User: Which surface of the target does this 63-residue minibinder cover? The target is bacterial D,D-heptose 1,7-bisphosphate phosphatase.

Target: MEKNNCIMTKKYIFLDRDGVIFKYRQNRYVNCVDDIEYIDGSLLALKKLHSAGVSVIVISNQAGVGKGLMMTEALSKITERMLDDAAKAGGEILDVFYCTHNVDENCDCRKPRPGLIFSAAKKYGFDPSKTYLIGDNISDIEAGRNGGCKTILVKTGNAALKPSDEWTAKPDFIEPDLLSAVKRVLNEDFGLI

Starting binder: MTEEQRRRLLALAAELQRRGFAIIHRFRRGKAGQLEIDIEFRPPGSEEEHREAKREKEEVLRR

Predicted structure:
């Protein structure tokens, strides 16, 4: 069954948070709701995904919690604000997965390891090779490749601060921002009716 | 999930992380519009340690 609204075809996409949805903060974390700033067009991108029936899963490294620089309660409040703002804009974020470990804790979930991708794919019952990861950092691209996703790098964050010949992984596509990446995905690769 | 259950779960997650558990925090909207939080245990940690942590989580959510 491959068509129309009577057959619920569930499609998912992975988005990083910082440098994709939120403005990138060089050398700092988003530590409270007052730190939140959206990249122009990011909330519209979430609306377009929602209108197209594509469920957004956010995956993000939040080492600030493991380093003791941010309380889990603060992360909860930041996340609640993001979910609310997405809804106000006519979009939706289905779920958010955070790795909260310090960089030196030998876990399997901190990007570039694919544990967040696998956890989400298991929860929602889909094949990661059938979707994209959109990120701003080469560690996102590596996580996506390790998880079997197609990868899109956006120029709104960490990797754009470096010459491309220093990148340790090659994304499948490069786009200026989330809105441009979402337009590519919706027009070319999800084959939407 | 109540506000109190959410607060207790976040406190447990912080304690478990101090005890060396690798934890994924998950956040979504519930059907009634409330914030729903969950935690998932990841390696490192023995199967026995994970079973005990799951029991602690279940105790926190019991109401």

Advisor: It covers the target strand from D95 to Y98, the following loop through C109, and neighboring helices bearing T72 to D84 and L116 to K123. The binder's first strand pairs with the target strand through backbone hydrogen bonds, binder H25 to target Y98 and binder F27 to target V96. All structures and outcomes here are predictions, with no experiment behind them.

User: What does I23F do in the binder's first strand?

Advisor: I23 hydrogen-bonds through its backbone to target H101. With phenylalanine the modelled interface improves, and this mutant becomes the current lead. The bond persists, and binder H25 now rests against target Y98. The ring adds no target contact itself, so its benefit may be indirect.

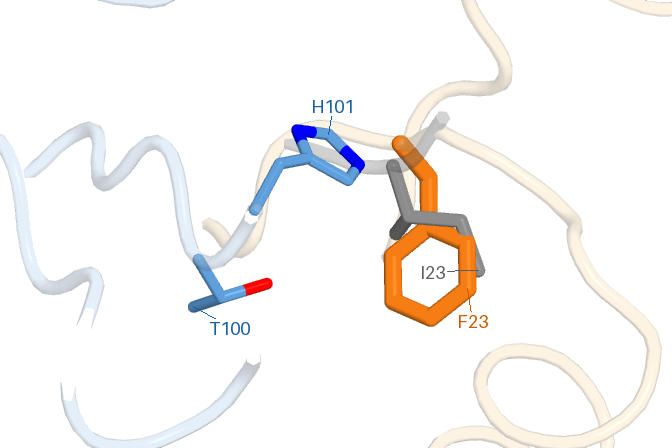
I23F beside target T100 and H101, with the old side chain gray, the new one orange and target residues blue. Dashes in these pictures mark polar contacts in a single prediction; the discussion ignores those that don't recur across predictions.

User: What about F23Y, F27Y and E40R together?

Advisor: Binder F23 bonds to target H101, F27 lies against target S76, T79 and Y98, and E40, on the second strand, hydrogen-bonds to target S119. Predicted binding is far weaker, with no reliable placement of the binder. An added hydroxyl may fit poorly at position 27, but the changes cannot be separated.

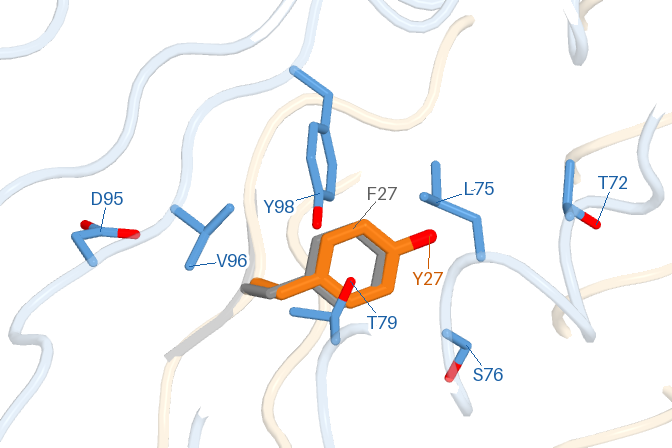
F27Y among target S76, T79, V96 and Y98.

User: And V60I?

Advisor: V60 sits in the binder's second helix, without lasting target contact. Predicted binding is essentially unchanged, so valine stays. Isoleucine does not engage the target either, although elsewhere binder R26 gains a salt bridge to target D95 and binder H25 loses its hydrogen bond to target T100.

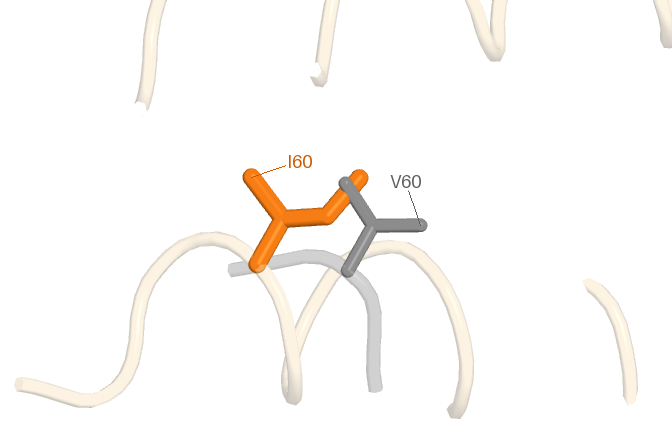
V60I, with no target residue near enough to draw.

User: How do Q17S, F23G and F27K fare?

Advisor: Q17, in the first helix, hydrogen-bonds to the backbone of target T100, while F23 and F27 hold the binder strand at target H101 and V96. The combination is computed to be highly unfavorable, and no dependable pose emerges. Glycine could loosen the strand, and lysine could put charge where a ring was sheltered.

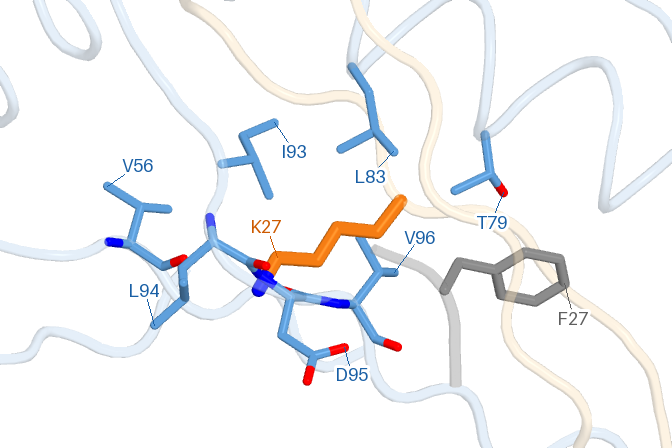
F27K, overlaid on the earlier pose, near target T79, L83, L94 and V96.

User: What happens with I37V?

Advisor: I37, on the second strand, only grazes target S76. The mutant is computed to be about neutral and is not kept. Valine has no lasting contact. Binder Q17 gains contact with target V65, while binder L10 leaves target T72 and E73, and the F23 bond to target H101 disappears.

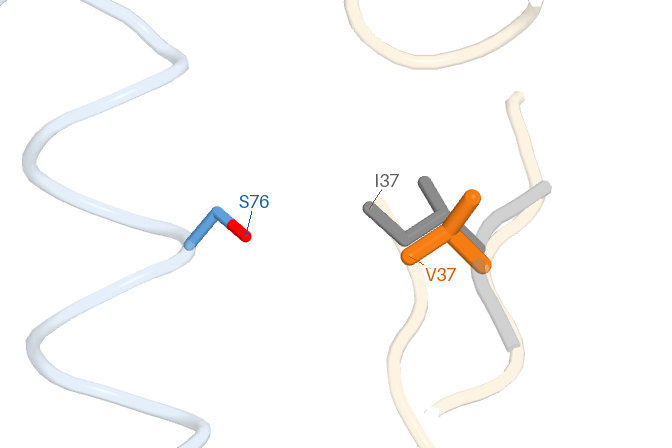
I37V beside target S76.

User: And F27S with R29Q and E48D?

Advisor: F27 fills the space by target T79 and Y98, R29 forms salt bridges from the same strand to target E80 and D84, and E48, in the second helix, has no steady partner. The modelled interface deteriorates sharply, leaving the pose uncertain. Losing aromatic packing and charge pairing together is a plausible cause.

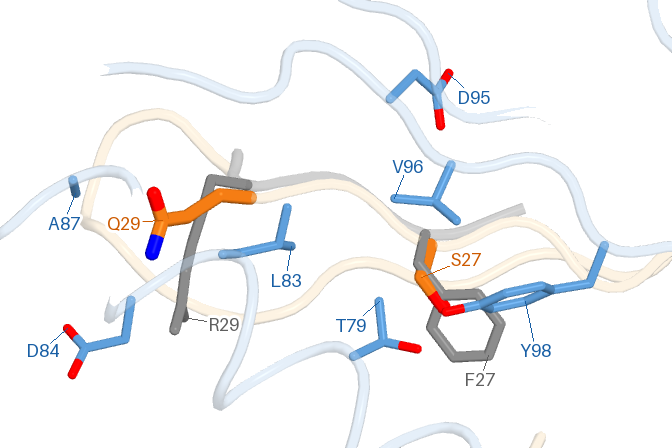
F27S and R29Q near target T79, L83, D84 and Y98.

User: What does P43E do?

Advisor: In the current lead, this loop proline leans on target D108. Predicted binding is weaker. Glutamate merely brushes target H101, C107 and D108, and binder H25 loses its side-chain contacts with target Y98 and T100. Repulsion from the acidic D108 may be responsible.

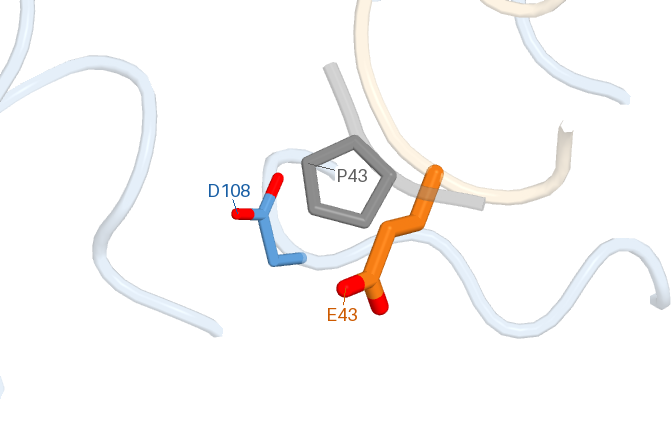
P43E next to target D108.

User: How about A14E, A22Q and I37V?

Advisor: A14, in the first helix, has no steady contact, loop residue A22 touches target H101, and I37 skims target S76. This set is computed to be favorable, and all three changes join F23 in the current lead. E14 hydrogen-bonds to the backbone and side chain of target T72. Q22 lies against target H101 and C107 and bonds to the backbone of E105.

Binder H25 no longer rests on target Y98, nor binder P43 on target D108. Since I37V alone is neutral, the gain probably comes from one or both longer polar side chains reaching partners that alanine cannot.

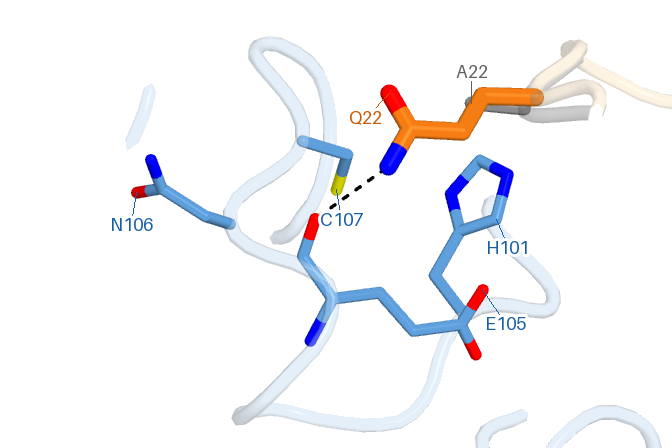
A22Q with target H101, E105, N106 and C107.

User: What about H25V with L35R?

Advisor: H25 pairs with the backbone of target Y98 and touches T100, while L35, on the second strand, rests on target E80. The modelled interface deteriorates. V25 keeps only the backbone bond. R35 forms salt bridges with target E80 and D84, and binder R6 also reaches E80, but binder R29 loses its bridge there. The arginines may be competing for the same acidic patch, though valine could contribute too.

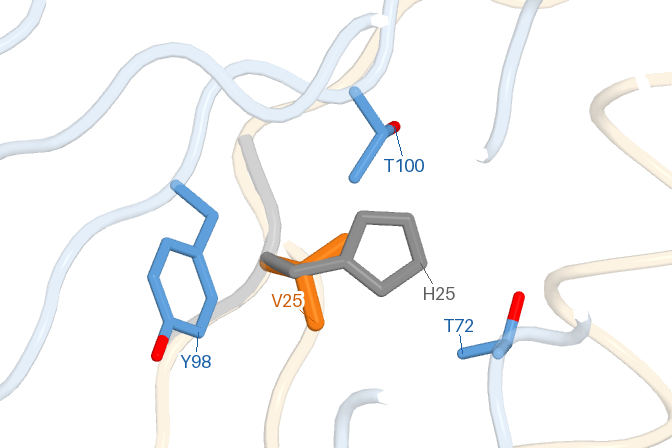
H25V near target T72, Y98 and T100.

User: And R26L?

Advisor: R26, on the first strand, lies on target F97, near the like charge of target K123. Predicted binding holds about level, and arginine stays. Leucine contacts both F97 and K123, suggesting that the nearby positive charges cost little.

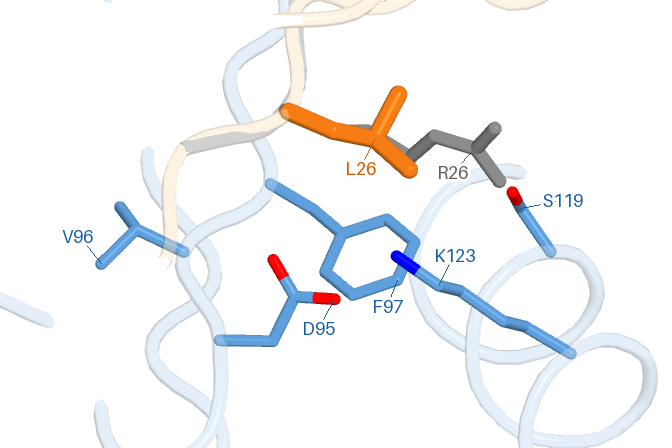
R26L beside target D95, F97 and K123.

User: What happens with R42E?

Advisor: Loop residue R42 touches target D108 and forms a salt bridge with it. Reversing the charge is computed to be unfavorable. E42 has no lasting target contact. As with P43E, an acid seems poorly suited to facing D108.

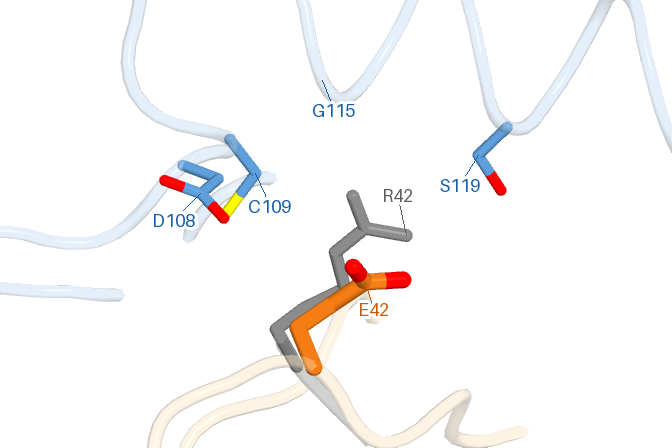
R42E with target D108, C109, G115 and S119.

User: How do R8A, L9M and H25I fare?

Advisor: R8 and L9, in the first helix, lack steady target contacts, while H25 meets target Y98 and T100. There is no appreciable change in predicted binding, so the current lead stands. I25 keeps the backbone bond but loses T100, and binder F27 gains target L75. Histidine thus appears replaceable, which casts suspicion on L35R in the H25V mutant without proving it responsible.

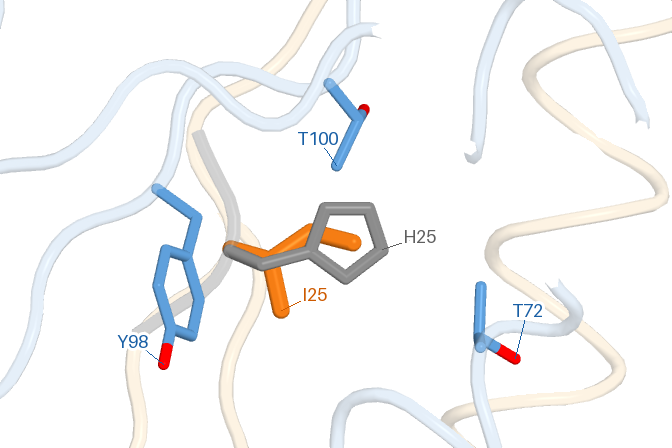
H25I near target T72, Y98 and T100.

User: What about R6G, L10V and F27W?

Advisor: From the first helix, R6 forms a salt bridge with target E73 and a hydrogen bond with S76, and L10 touches target T72. F27 sits against target S76, T79 and Y98. Predicted binding is much weaker. G6 loses its contacts, although V10 adds target E73, and W27 adds target T72, L75 and a hydrogen bond to S76. Glycine may destabilize the helix as well as removing the bridge, or tryptophan may crowd the site.

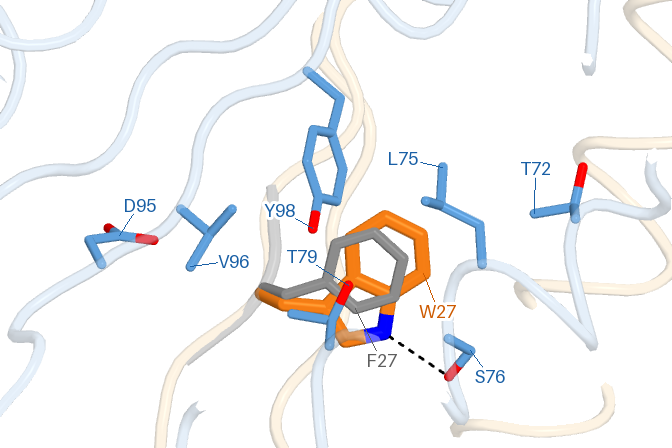
F27W among target T72, L75, S76, T79 and Y98.

User: And L10H, Q17T and F23H?

Advisor: L10 touches target T72, Q17 lightly meets several target residues including T100 and E105, and F23 bonds to target H101. The modelled interface deteriorates greatly. H10 gains a hydrogen bond to T72 and H23 to T100, while T17 only grazes E105. Binder E14 loses its bond to the T72 side chain, and binder E3 approaches the like-charged target E73. H10 may displace E14, so a new hydrogen bond need not be a net gain, but no single change is isolated.

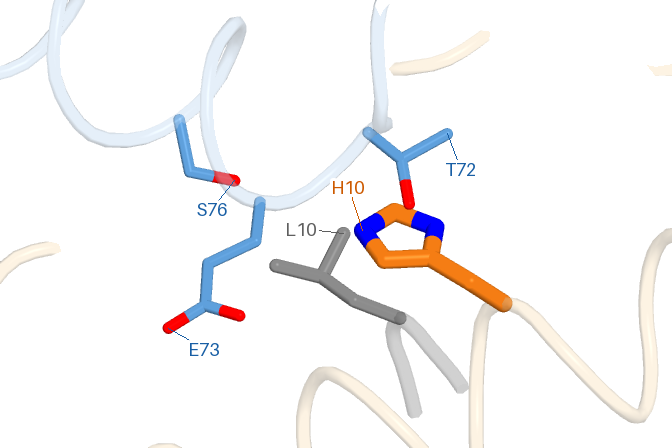
L10H beside target T72, E73 and S76.

User: What does K31P do?

Advisor: K31 lies in a binder loop with no steady target contact. The change is computed to be roughly neutral and is not carried forward. Proline also stays clear of the target, and the loop seems to tolerate its rigidity.

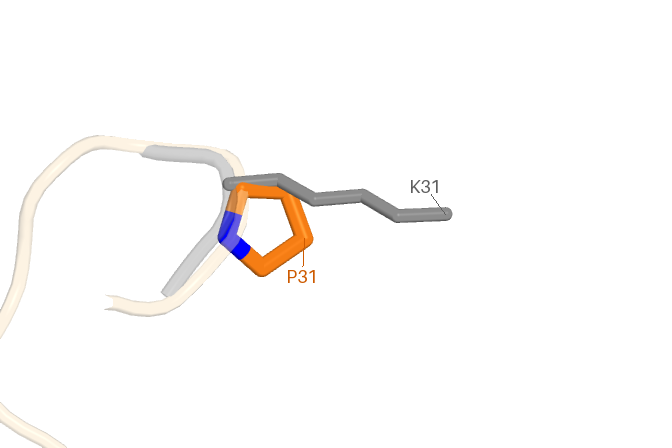
K31P, with no target residue close enough to show.

User: How about F21L with P44K?

Advisor: Both lie in binder loops, where F21 has no lasting contact and P44 just brushes target D108. Predicted binding is stronger, making this mutant the current lead. L21 remains unengaged and K44 only skims target E105. Binder Q17 gains a hydrogen bond to E105, while binder R42 loses its packing against D108 but keeps the salt bridge. Lysine may suit this acidic loop, though the contacts do not settle which change matters.

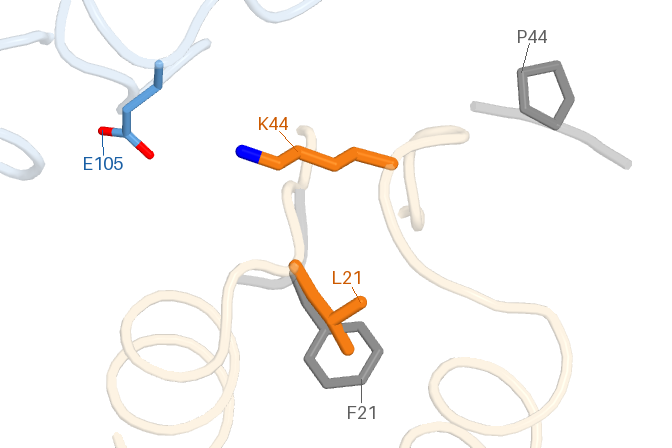
P44K and F21L with target E105, the old binder overlaid on the new pose.

User: Which design is best overall?

Advisor: That mutant, which carries A14E, F21L, A22Q, I23F, I37V and P44K. Its predicted binding is far stronger than the starting design's, and its interface is modelled with confidence.

Final binder: MTEEQRRRLLALAEELQRRGLQFIHRFRRGKAGQLEVDIEFRPKGSEEEHREAKREKEEVLRR

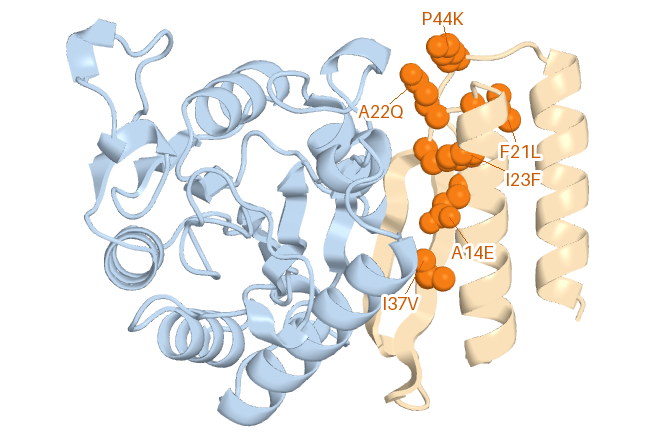
The whole final complex, with the target pale blue, the binder pale orange and side chains that differ from the start as orange spheres.

User: What does this target want from a binder?

Advisor: The predictions favor a strand whose backbone bonds at positions 23, 25 and 27 to target H101, Y98 and V96. Nonpolar side chains back it up, with binder I24 against target F97, C109 and L116, and binder F27 against target S76, T79 and Y98. Phenylalanine is preferred to isoleucine at 23, while 25 and 26 appear more tolerant.

Around that strand, they favor long polar side chains, with binder E14 reaching target T72, and binder Q17 and Q22 reaching target E105. Binder arginines meet the target's acids: R6 with E73, R29 with E80 and D84, and R42 with D108.

They disfavor acids at binder positions 42 and 43, and possibly another arginine at 35. Every mutant replacing F23 or F27 has much weaker predicted binding, so both rings are best kept, although those mutants all carry other changes too.